The surface covered by this binder was a stretch of β-strands with a helix alongside, where exposed valines and leucines lay among charged and polar side chains. It belonged to a 3-hydroxyacyl-CoA dehydrogenase from Cryobacterium.

The target had this sequence: MTSPGFSAPRLRDDRGEQRPDGPGTAPQAIVPALPLEAERFLRSLALSAVEIIAGARNLEQIARWVTDDVYAHLRVRVSIAARARAVTGTVAHRPMLWIEHVTLSPTATGGFDAVILVHDKRRPHVVSLRVEGATRHLRGTVLVVL

The starting design was a minibinder of 76 residues: MSTGLKFIVDAMLFRVKFYVSEEEYEELKKDWEKYKKADDLDGALKVIKKMLKVLEKSDPVIYEASTEVLKEELGQ

Computed backbone of the complex, before any changes:
Amino acid sequence: MTSPGFSAPRLRDDRGEQRPDGPGTAPQAIVPALPLEAERFLRSLALSAVEIIAGARNLEQIARWVTDDVYAHLRVRVSIAARARAVTGTVAHRPMLWIEHVTLSPTATGGFDAVILVHDKRRPHVVSLRVEGATRHLRGTVLVVL
Amino acid sequence: MSTGLKFIVDAMLFRVKFYVSEEEYEELKKDWEKYKKADDLDGALKVIKKMLKVLEKSDPVIYEASTEVLKEELGQ
Repeated sequence: MTSPGFSAPRLRDDRGEQRPDGPGTAPQAIVPALPLEAERFLRSLALSAVEIIAGARNLEQIARWVTDDVYAHLRVRVSIAARARAVTGTVAHRPMLWIEHVTLSPTATGGFDAVILVHDKRRPHVVSLRVEGATRHLRGTVLVVL
Repeated sequence: MSTGLKFIVDAMLFRVKFYVSEEEYEELKKDWEKYKKADDLDGALKVIKKMLKVLEKSDPVIYEASTEVLKEELGQ
């Protein structure tokens, strides 16, 4: 609960662990995330990513929900967006966002891929994502915002 | 071809859908799916170039975002 601005996905399985491991730590079976749990995680992550790029949410708020590679990618996107705003004299504002479309596909490794269309009243954004991990231990391993 | 590149092109294709005819979209989608399945980077780059031409004309904000994300993914 170190990121109060990004609530964990609305599923009640946020334990804060970054990777479950060890035979004595997890219940014997790795419990796969259900499609609904994965979709809720991906929707929340997609909305957060658009807000972060818009300058309305701190990137640190999602650090524990994504891999280091995703975090680094978002850092670049935030920098590009902030520079564009400075060049045009545009002030960062909190966007009003809603999701129009979600395509969710299971992967061969037990995770899920998604393409999510996030609307801003100025323009839509396309978010392409991958989530991996067991229930309550989901992490975004790919995230692209266009 | 990296997983990251595949995700970038999927996102570009979805965006391009808004700017081309249904026939042009289906052709791009068919070509991309072929090259993605075959792991054919040269083919993928051809589809990417077509998509970038559409975005440069129709959505400069997404064009710039796409080029920066592609540059990062392809190593500059």

Every structure and outcome here was computed, so each verdict reflected a prediction about the interface and no laboratory measurement.

The binder met the target with two helices. Helix 1 laid F7, I8, A11, F14 and R15 across the strands. From helix 4, V61, I62 and E68 reached the target's R123, L146 and I80, respectively. Each variant added one mutation to the running best, initially the starting design.

The first variant, F7W in helix 1, ranked lower. The phenylalanine had nestled among the target's D113, S128, L129, R130 and V142, with a backbone hydrogen bond to S128. With tryptophan, the binder could not be placed reliably, which suggested that the double ring was too large for the site.

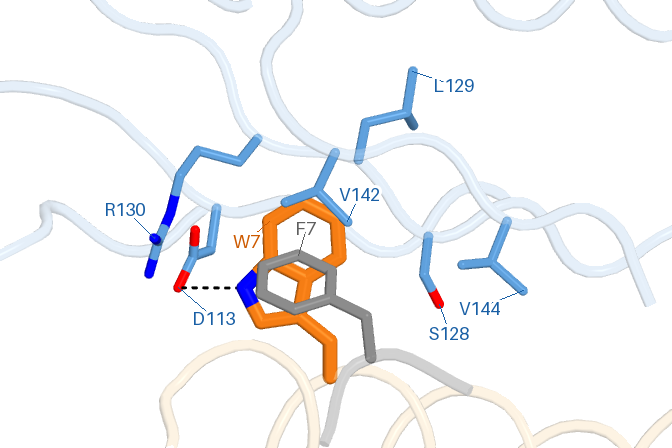
F7W is shown with the old side chain in gray, the new one in orange, and target residues including D113, S128, R130 and V142 in blue. In every panel, a dashed line is a polar contact in that particular model; some don't hold up in repeat predictions, and the text doesn't count them.

One turn along the helix, A11M was also expected to hurt. The alanine's methyl group had rested on the target's V126 and L146. Methionine gave no trustworthy model of the complex, perhaps because a long side chain held the helix off the strands.

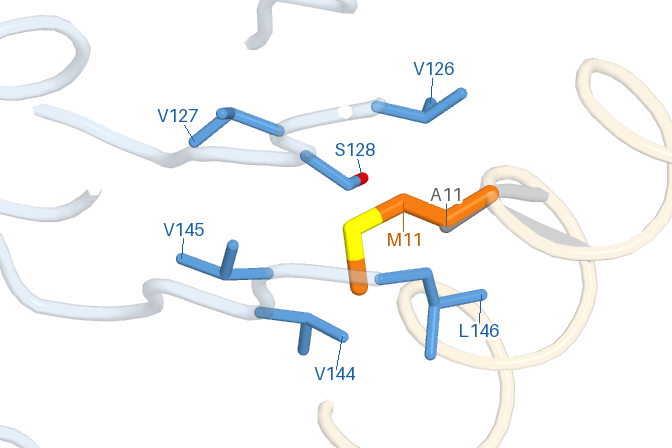
A11M is laid onto the earlier design's pose, beside target residues V126, S128, V144 and L146.

In helix 4, I62K made the predicted affinity far lower. Isoleucine had leaned against the target's L146, whereas the lysine variant found no convincing binding position. One possible cause was repulsion between the new positive charge and the target's nearby R123.

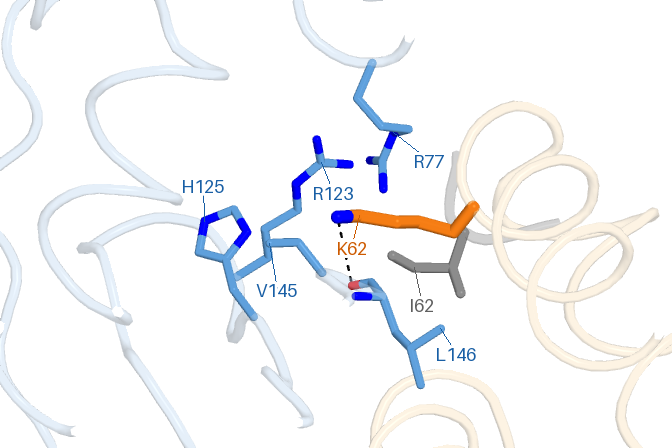
I62K appears with target residues R77, R123, H125 and L146.

V69S, further along helix 4, ranked about level with the starting design. Valine had only grazed the target's R77 and V144, and serine just brushed its H73. There seemed to be little contact to lose, and the mutation was not kept.

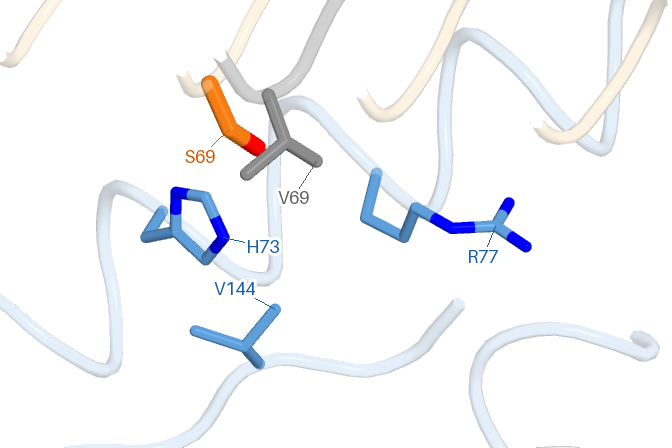
V69S is drawn with the target's H73, R77 and V144.

With I62A, predicted affinity was essentially unchanged. Alanine gave up the packing against the target's L146 and scarcely reached R123, while the binder's R15 gained a hydrogen bond to the backbone of L146. Either the isoleucine contributed little or the new bond made up for it.

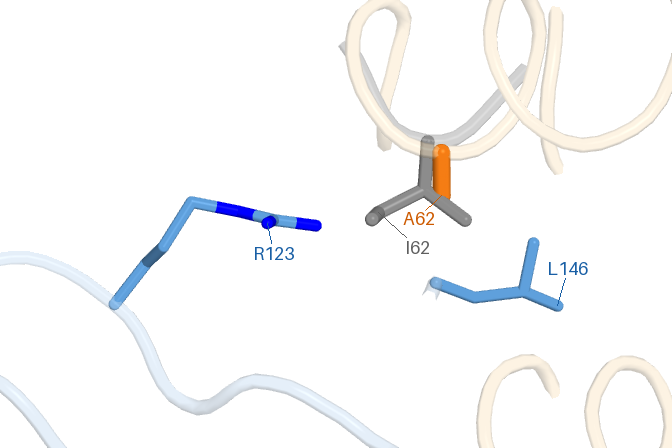
I62A is shown beside the target's R123 and L146.

The A65F variant was expected to be a weaker binder. This helix 4 alanine had made glancing contact with the target's L146, and with phenylalanine the arrangement of the complex became uncertain. The gap was probably too narrow for an aromatic ring.

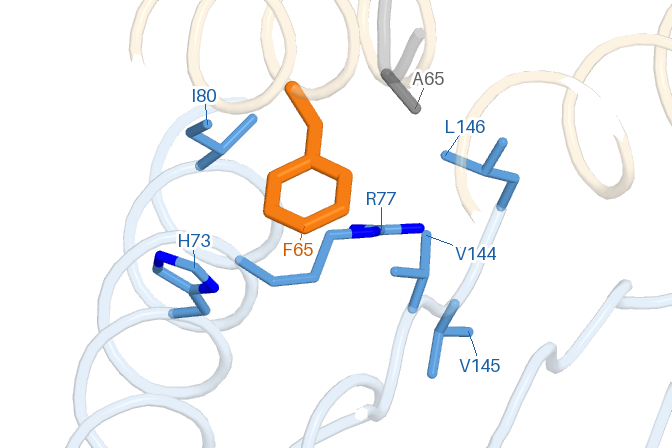
A65F appears among target residues H73, R77, I80 and L146.

I62D left the ranking about where it was. In place of isoleucine's hydrophobic contact with the target's L146, aspartate formed a salt bridge with R123. Position 62 had thus tolerated a small side chain and an acidic one, which pointed to lysine's charge or length as the likely trouble earlier.

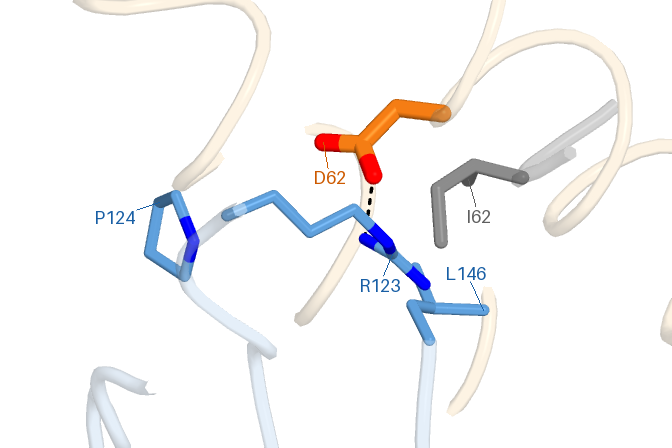
I62D is drawn with the target's R123, P124 and L146.

S66H, also in helix 4, ranked far lower. Serine had sat just within reach of the target's L146, and histidine left the binder without a dependable placement. A residue with so little contact may still occupy a spot where nothing bulky fits.

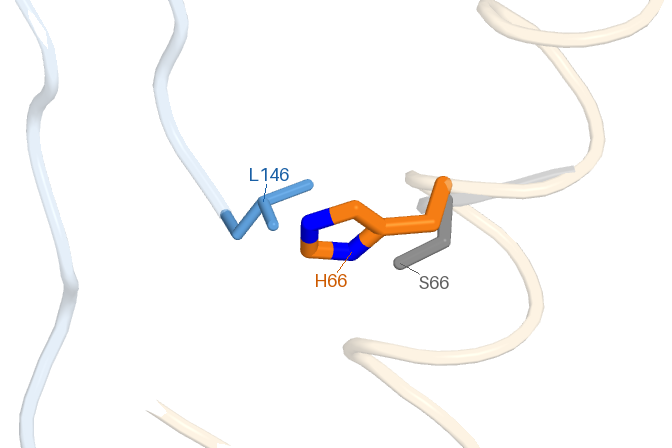
S66H is overlaid on the earlier design's pose, next to the target's L146.

E68T was expected neither to help nor to hurt. Threonine in helix 4 lay against the target's I80, as glutamate had. Elsewhere, the binder's F18, E64 and A65 picked up the target's P124, I80 and R77, respectively, while its F14 lost the target's H101 and its R15 lost V126. These exchanges apparently balanced, and the starting design remained the running best.

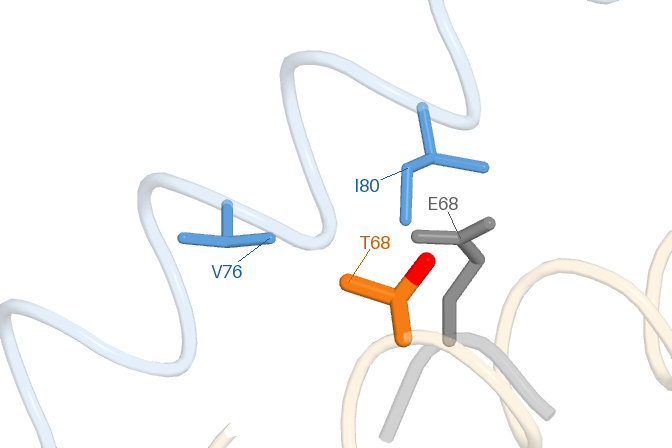
E68T is shown with the target's V76 and I80.

V61A, in helix 4, was expected to give a much stronger binder. Both valine and alanine rested against the target's R123, so the contacts did not explain the gain. The smaller side chain may have let the helix settle more comfortably, and alanine also suits a helix better than β-branched valine does. This variant became the running best, and V61A was carried forward.

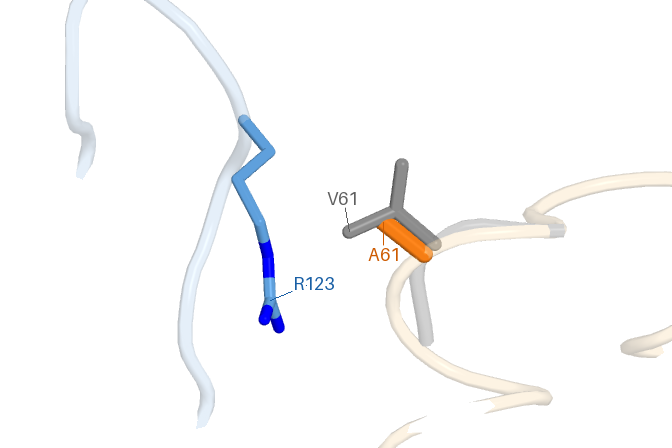
V61A is shown beside the target's R123, with the old binder laid onto the new pose.

On that background, S66Q sent the predicted affinity far lower. Where serine had lightly touched the target's L146, glutamine yielded no credible docked structure. Two different larger residues had now fared badly at position 66, strengthening the inference that space was limited.

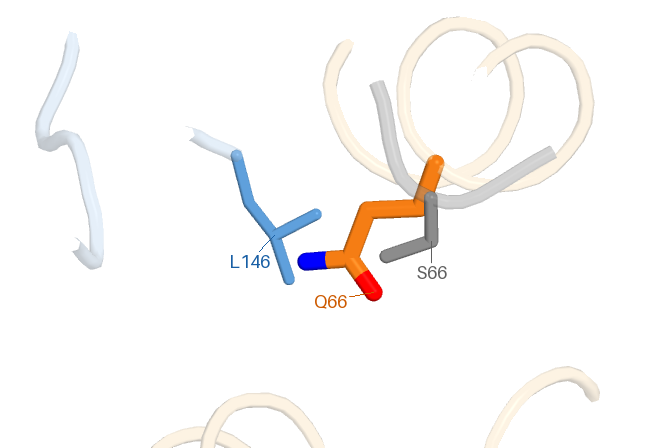
S66Q is superimposed on the earlier design's pose, near the target's L146.

Back in helix 1, I8Y ranked far below the running best. Tyrosine kept isoleucine's contact with the target's V144 and added L146, but the binder shifted. Its A11, R15 and A61 came away from the target's V126, P124 and R123, respectively. Making room for the ring seemed to cost more across the interface than it earned locally.

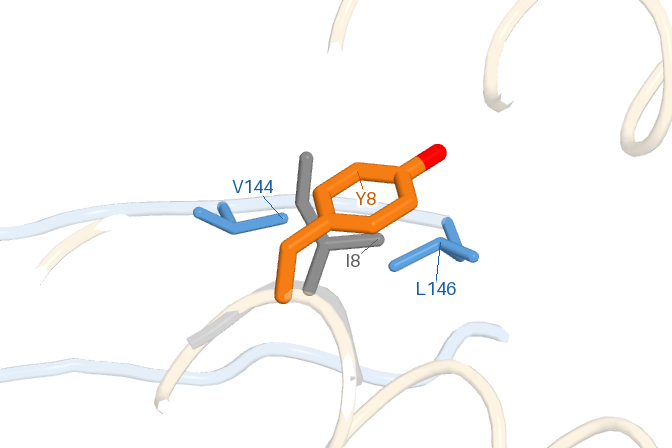
I8Y appears with the target's V144 and L146.

V69I was expected to hurt a great deal. In the running best, this valine lay against the target's R77 and L146; isoleucine held R77 but traded L146 for the target's H73. The binder's E68 gained contact with I80 in the target helix, while its A11, A61 and A65 lost V126, R123 and L146 on the target strands. One extra carbon may have tipped the binder away from those strands, whereas the smaller serine had been tolerated in the starting design.

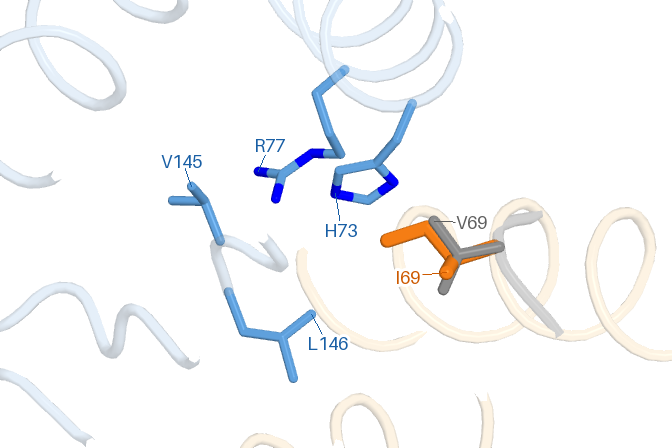
V69I is drawn with the target's H73, R77 and L146, with the old binder laid onto the new pose.

Predicted affinity was also far lower for I8E. Isoleucine had covered the target's V144, and with glutamate no reliable binding mode emerged. Burying a charge against a hydrophobic patch is generally costly. Taken with the tyrosine result, this suggested that position 8 needed a nonpolar side chain of moderate size.

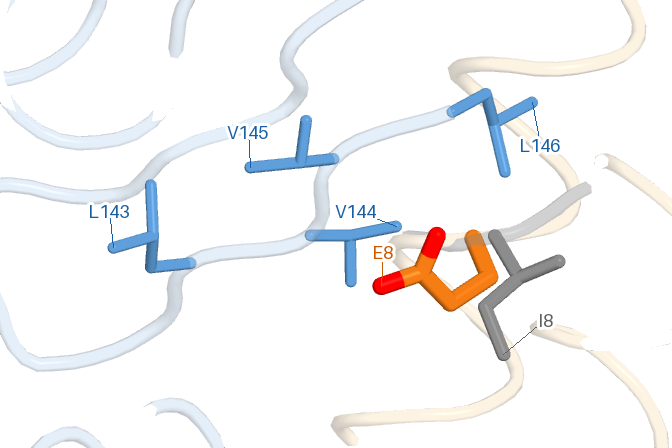
I8E is laid onto the earlier design's pose, alongside target residues L143 through L146.

F7W, now in the presence of V61A, ranked far lower than the running best. Phenylalanine had occupied the same site around the target's S128, R130 and V142, and tryptophan again left the binder's position unresolved. The change in helix 4 had apparently made no room for the larger ring.

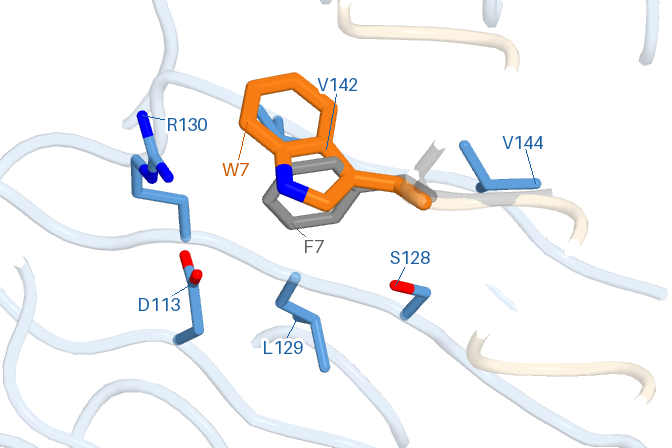
F7W is shown among the target's D113, S128, L129, R130 and V142.

G4Y, near the start of helix 1, gave a higher predicted affinity. Glycine had hardly reached the target's V144. Tyrosine spread over the target's H73, V142, L143 and V144 and hydrogen-bonded to the backbone of L143. In helix 4, the binder's E72 also gained contact with the target's V76, and its E73 formed a hydrogen bond with the target's H73. The ring seemed to fill vacant space between the target's strands and helix. G4Y joined V61A in the running best.

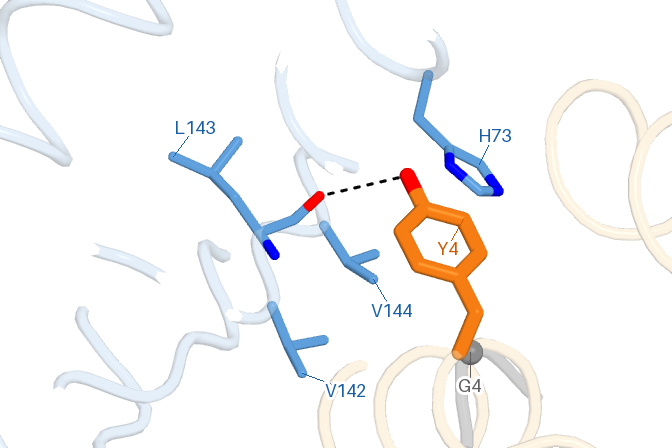
G4Y is drawn with the target's H73, V142, L143 and V144.

F14M, in helix 1, ranked about the same and was not kept. Methionine preserved phenylalanine's contacts with the target's V115, L117 and V126 but not H101, and the binder's F18 gained L117. Meanwhile, the binder's Y4 lost both its packing and its hydrogen bond with the target's L143, and its E72 lost the target's V76. A flexible hydrophobic chain appeared to be an adequate substitute for the ring.

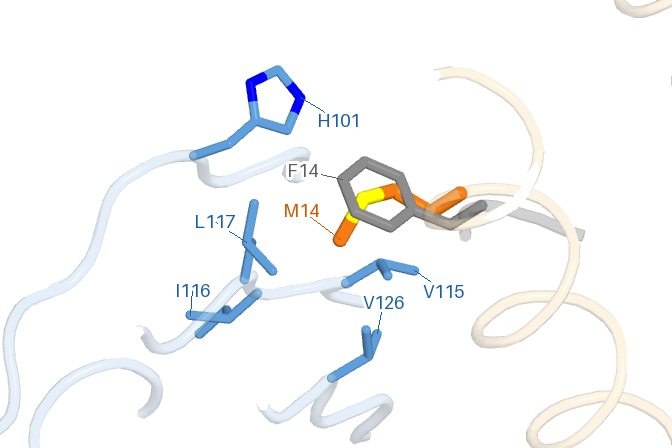
F14M appears with the target's H101, V115, L117 and V126.

The best design overall carried G4Y and V61A. It ranked far higher than the start, and its interface was predicted with confidence.

Its sequence was: MSTYLKFIVDAMLFRVKFYVSEEEYEELKKDWEKYKKADDLDGALKVIKKMLKVLEKSDPAIYEASTEVLKEELGQ

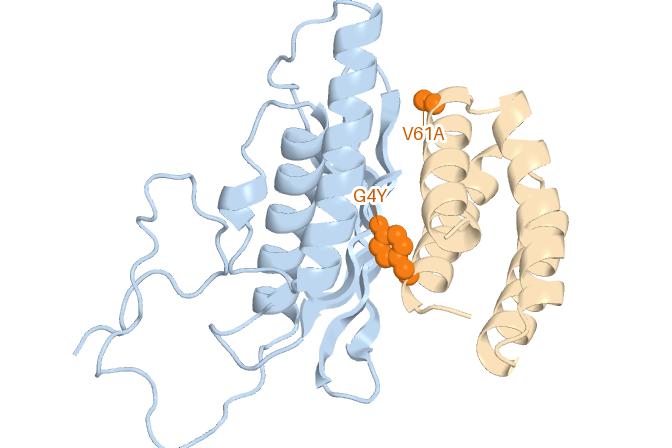
The whole final complex is shown with the target in pale blue, the binder in pale orange, and the side chains from G4Y and V61A as orange spheres.

What the predictions favored against this target was a largely hydrophobic face on helix 1, with each side chain sized to its place on the strands. That meant tyrosine at binder position 4 to reach the target's H73 and L143, phenylalanine at 7 beside S128, isoleucine at 8 over V144, and alanine at 11 against V126 and L146. Position 14 took either phenylalanine or methionine over the target's V115 and L117. The binder's R15 lay on the target's P124 and V126, though it was never varied.

On helix 4, the predictions favored compact residues: alanine at 61 against the target's R123, alanine at 65, serine at 66, and nothing larger than valine at 69. Position 62 accepted isoleucine, alanine or aspartate, and 68 accepted glutamate or threonine, while the binder's E72 and E73 met the target helix. The changes to avoid were lysine at 62, an acidic residue at 8, and added bulk at 7, 8, 11, 65, 66 or 69.